The site on the type 4 pilus secretin PilQ posed a mixed chemical problem: a strand with backbone groups to satisfy lay beside a helix where small hydrophobic side chains mingled with glutamines and glutamates. An 88-residue minibinder had to accommodate both. All structures and binding effects described here were computed, not measured.

Target sequence: MKQWIAALLLMLIPGVQAAKPQKVTLMVDDVPVAQVLQALDEQEKLNLVVSPDVSGTVSLHLTDVPWKQALQTVVKSAGLITRQEGNILSVHSIA

Starting binder: SSNIPDLKFEEENGLKIVGLILFENEDRITVQEIAIIIDPKGGKKEAKKFVKRYLKKNGFKILEEIEVKEREYKGEIFFLARAIIKEQ

At the start, the binder's second strand paired with the target strand around Thr25 and Met27, while its other strands covered the helix from target Ala34 to Glu44. Each step made replacements in the running best and was compared with it.

Step 1 changed binder Pro5 to Leu, Ile21 to Thr and Lys69 to Glu, and was predicted to be very damaging. No reliable bound pose emerged. Ile21 had rested against target Leu26 and Leu40, and Lys69 had formed a salt bridge with target Glu42. Added polarity in a greasy spot and a reversed charge were both plausible causes.

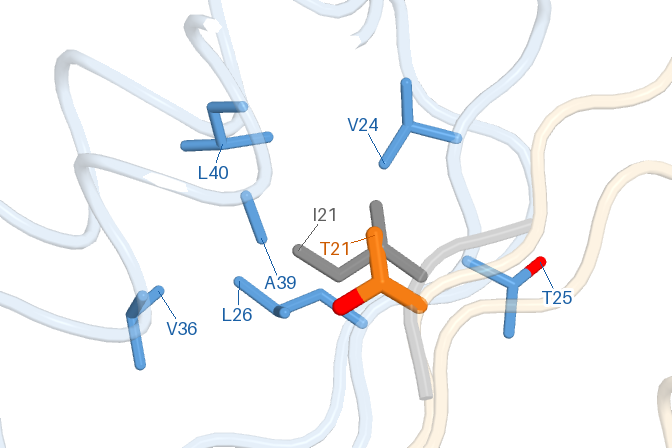
Binder Ile21 to Thr near target Leu26 and Leu40, with the old side chain gray, the new one orange and target residues blue. In every panel, a dashed line is a polar contact in that particular model; the description keeps to bonds found in a majority of the models.

Step 2 combined binder Leu22 to Ala, Phe23 to Lys and Glu33 to Pro. It was predicted to strengthen binding and became the running best. Lys23 gave up the phenylalanine's contacts with target Leu40 and Trp67, but hydrogen-bonded to target Gln22 and formed a salt bridge with Glu44. Ala22 kept the backbone bond to target Thr25, while Pro33 lost the glutamate's bond to target Gln43. The new charge pair may have outweighed the losses, though no replacement was tested alone.

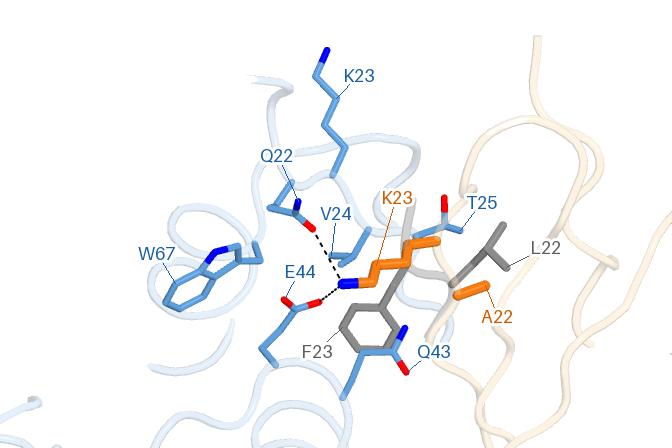
Binder Phe23 to Lys and Leu22 to Ala, with target Gln22, Thr25, Glu44 and Trp67.

In step 3, binder Ser2 to Asp, Ile4 to Lys, Gly19 to Arg and Ala22 to Arg ranked far worse. The complex could not be modelled with confidence. Ile4 and Ala22 had both met target Thr25, and two long, charged arginines may have crowded the strand pairing.

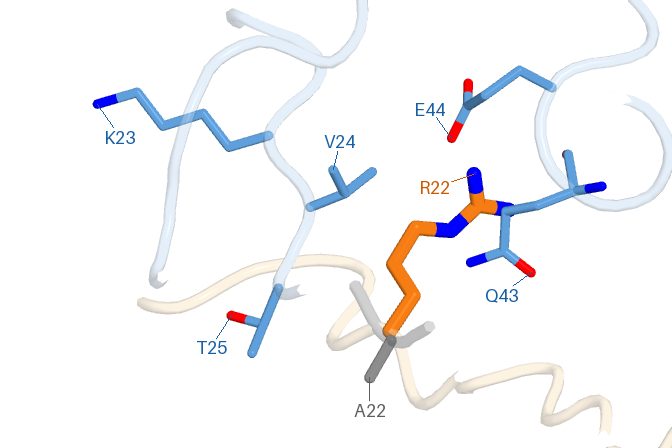
Binder Ala22 to Arg, laid onto the earlier pose, near target Lys23 and Thr25.

Step 4 took binder Ser2 to Asn, Ile4 to Gly, Arg71 to Glu and Leu80 to Tyr, and was predicted to weaken binding greatly. The binder shifted, and Glu71 could not reproduce the arginine's salt bridge with target Glu42. Tyr80 left target Ala39 and Glu42 to hydrogen-bond with Gln35, and Gly4 lost contact with target Thr25. The new bond apparently did not repay these losses.

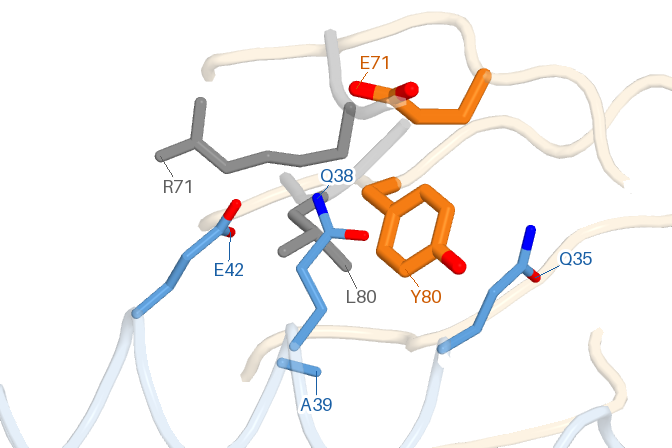
Binder Leu80 to Tyr and Arg71 to Glu, with target Gln35, Ala39 and Glu42.

Binder Leu20 to Asp, Lys23 to Asp and Glu26 to Ala, in step 5, were predicted to diminish binding sharply. No dependable pose remained. Leu20 had lain against target Met27, and Lys23 had paired with target Glu44. Aspartate favors strands poorly and, at position 23, would probably repel that glutamate.

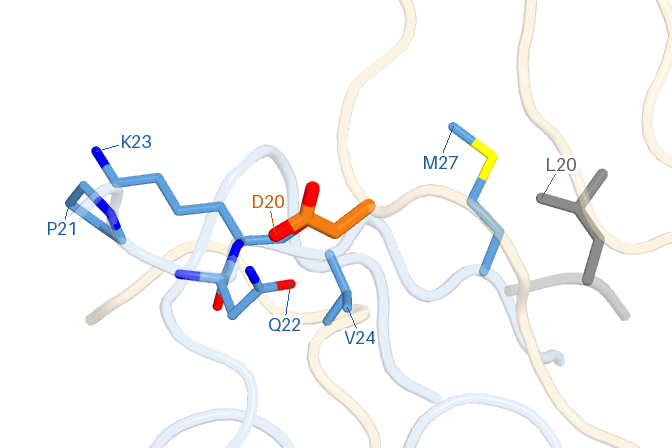
Binder Leu20 to Asp, laid onto the earlier pose, near target Val24 and Met27.

Step 6 changed only binder Val18 to Thr, which was predicted to be advantageous and was carried forward. Valine had leaned on target Val31, whereas threonine made a backbone hydrogen bond with target Asp29. Its similar branched shape and greater polarity seemingly let the strand pairing extend.

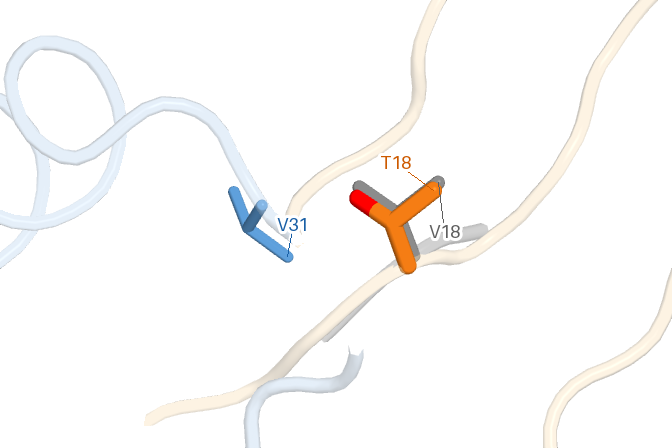
Binder Val18 to Thr beside target Val31.

Step 7 brought binder Leu7 to Phe, Leu20 to Ser, Tyr73 to Asn and Leu80 to Thr, and ranked far worse. Its placement on the target was uncertain. Leu20 had covered target Met27, Tyr73 target Ala34 and Val50, and Leu80 target Ala39. Making all three smaller and more polar probably removed too much hydrophobic surface.

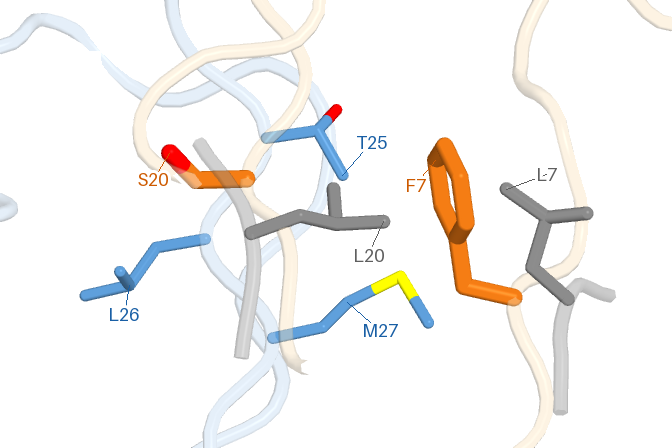
Binder Leu20 to Ser and Leu7 to Phe, laid onto the earlier pose, near target Thr25 and Met27.

Binder Ile21 to Leu, alone in step 8, was predicted to be tolerated and left the running best in place. Leucine touched the same target residues, Val24, Leu26, Ala39, Leu40 and Gln43, suggesting that this groove was indifferent to where the side chain branched.

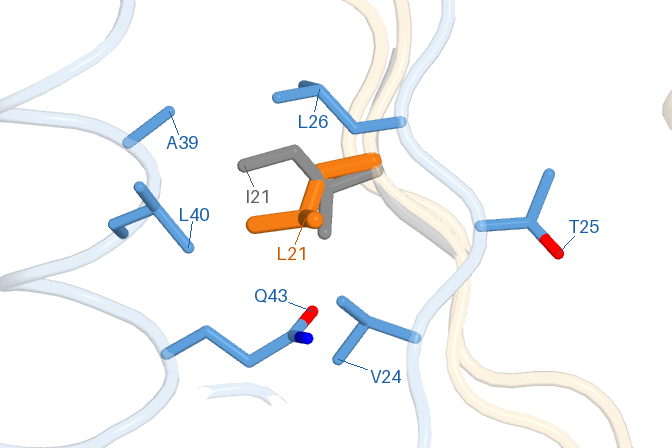
Binder Ile21 to Leu among target Val24, Leu26, Ala39 and Leu40.

For step 9, binder Ala22 to His, Ile34 to Ala, Glu72 to Gln and Phe78 to Tyr were predicted to be severely damaging. The pose moved, and the backbone bonds from binder positions 22 and 18 to target Thr25 and Asp29 disappeared. Ala34 no longer reached target Ala39, and Tyr78 kept target Gln35 but lost Gln38. Disrupted strand pairing was a likely explanation, although it could not be assigned to one replacement.

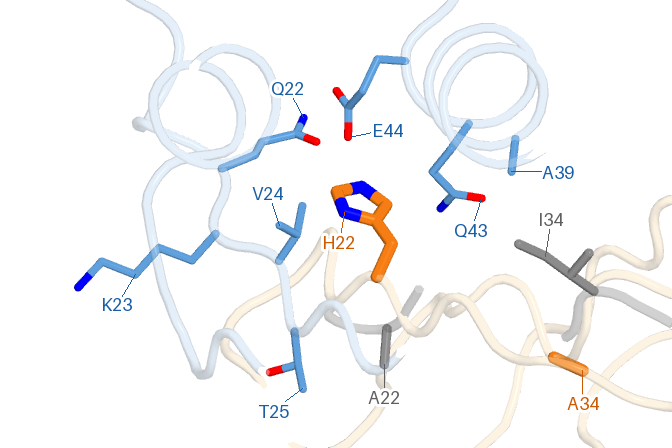
Binder Ala22 to His and Ile34 to Ala, with target Thr25, Ala39 and Gln43.

Step 10, binder Leu80 to Phe, ranked worse. The ring kept target Ala39 and Glu42 and added Gln38, but binder Phe78 lost Gln38 and binder Leu20 lost its side-chain contact with target Met27. The extra bulk seemed to displace useful packing.

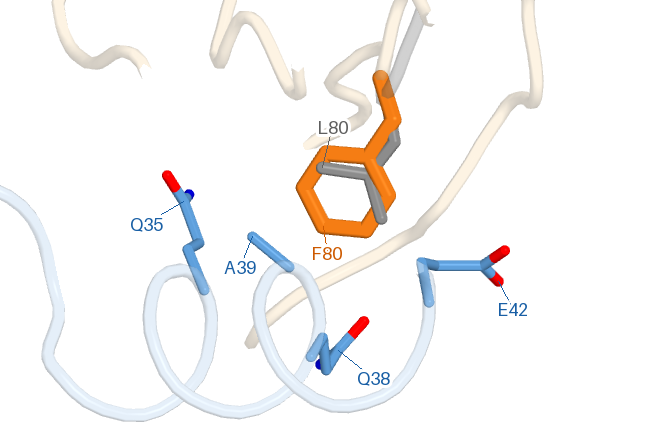
Binder Leu80 to Phe against target Gln38, Ala39 and Glu42.

With binder Ile21 to Val in step 11, predicted binding was essentially unchanged, and the replacement was not kept. The shorter side chain fell short of target Leu26, while its backbone gained a hydrogen bond to target Gln43, perhaps in compensation.

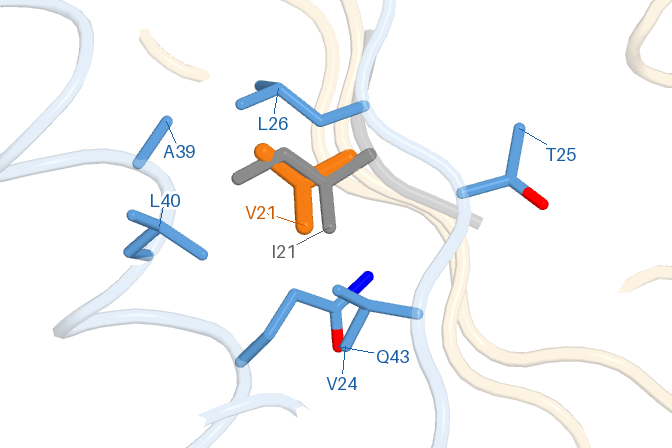
Binder Ile21 to Val near target Leu26, Leu40 and Gln43.

Step 12 changed binder Phe78 to Leu and was predicted to weaken binding greatly. Leucine retained target Gln35 but lost Gln38, and binder Gln32 and Ile34 both let go of target Ala39. The broad ring, lying across both glutamines, may have steadied the sheet over the helix.

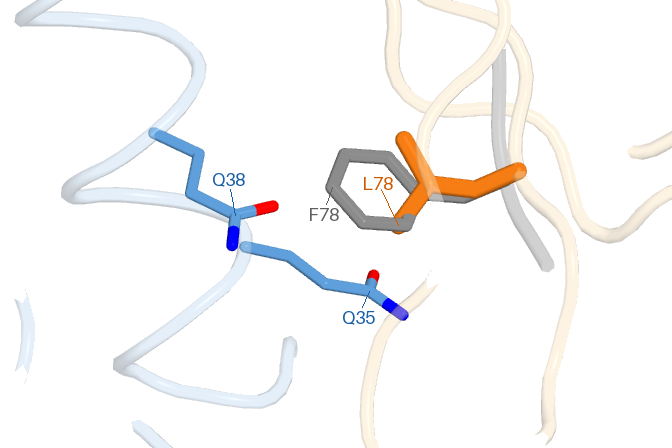
Binder Phe78 to Leu beside target Gln35 and Gln38.

In step 13, binder Pro5 to Ala, Ile21 to Leu, Ile34 to Leu and Ala35 to Ile were predicted to boost binding, and all entered the running best. Ile35 reached target Ala39 and Gln43, where alanine had made no lasting contact, while Leu34 withdrew from Ala39. Contacts at positions 5 and 21 stayed the same. Since Leu21 alone had been neutral, better filling by Ile35 was a reasonable but unisolated explanation.

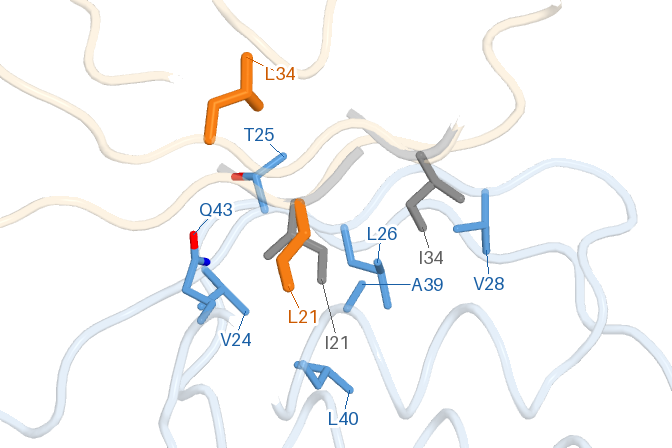
Binder Ile21 to Leu and Ile34 to Leu, with target Leu26, Ala39, Leu40 and Gln43.

Step 14 joined binder Lys23 to Val, Ile37 to His and Phe78 to Leu, and ranked worse. Val23 forfeited the polar bonds to target Gln22 and Glu44, His37 lost the isoleucine's hold on target Gln35 and Ala39, and Leu78 again missed target Gln38. Any of these could have contributed.

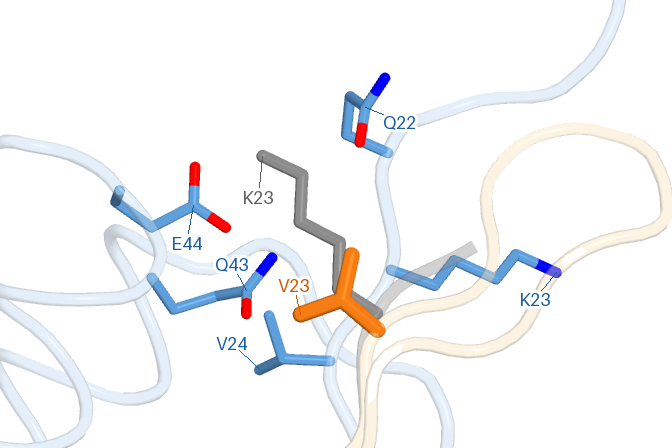
Binder Lys23 to Val near target Gln22, Val24 and Glu44.

Binder Leu20 to Lys, Lys23 to Ile, Glu72 to Ser and Tyr73 to Phe, in step 15, were predicted to diminish binding. Lys20 stayed paired with target Met27, and the Ser72 backbone bonded to target Gln38. However, Ile23 lost the links to target Gln22 and Glu44, and Phe73, lacking a hydroxyl, lost the bond to the backbone of target Ser51. These polar losses probably outweighed the gain.

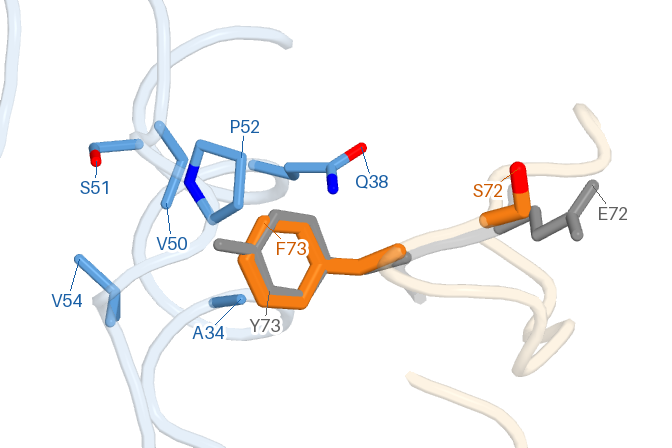
Binder Tyr73 to Phe and Glu72 to Ser, with target Ala34, Gln38, Val50 and Ser51.

Step 16 changed binder Ala5 to Gly, Leu20 to Val and Lys69 to Phe; it ranked about the same and was not adopted. Val20 preserved the backbone bond to target Met27. Phe69 still touched target Glu42 without a salt bridge, and binder Arg82 formed one instead, possibly offsetting the loss.

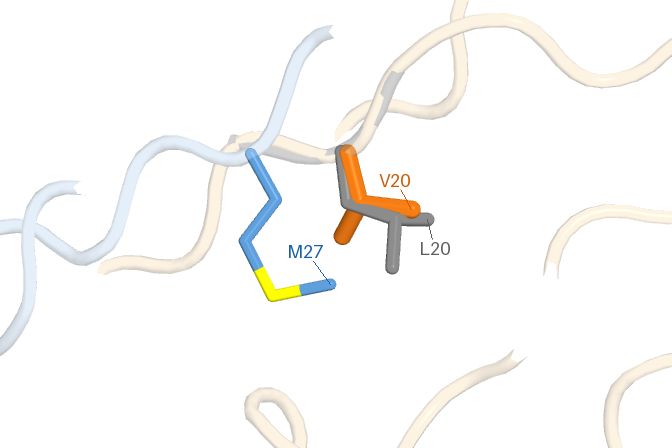
Binder Leu20 to Val beside target Met27.

The best design overall came from step 13 and also carried the replacements of steps 2 and 6. It ranked far better than the start, with a confidently predicted interface.

Final binder: SSNIADLKFEEENGLKITGLLAKENEDRITVQPLIIIIDPKGGKKEAKKFVKRYLKKNGFKILEEIEVKEREYKGEIFFLARAIIKEQ

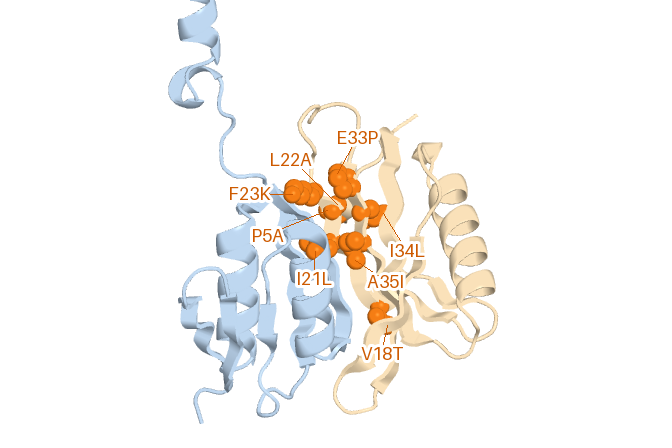
The whole final complex, with the target pale blue, the binder pale orange and side chains that differed from the start as orange spheres.

The predictions favored unbroken backbone pairing from binder Thr18, Leu20 and Ala22 to target Asp29, Met27 and Thr25. Binder position 21 suited an aliphatic side chain, with Ile, Leu and Val comparable. Against the target helix, single replacements supported Phe over Leu at binder position 78 and Leu over Phe at 80, while grouped replacements pointed to isoleucines at 35 and 37.

Around this core, the favored design placed binder Lys23 by target Glu44, binder Lys69 and Arg71 by target Glu42, and binder Tyr73 by target Ser51, although Lys69 appeared replaceable when another cation took over. The features to avoid, each inferred from combined replacements, were acids facing those glutamates, bulky residues at binder position 22, and small polar residues at 20 or 21.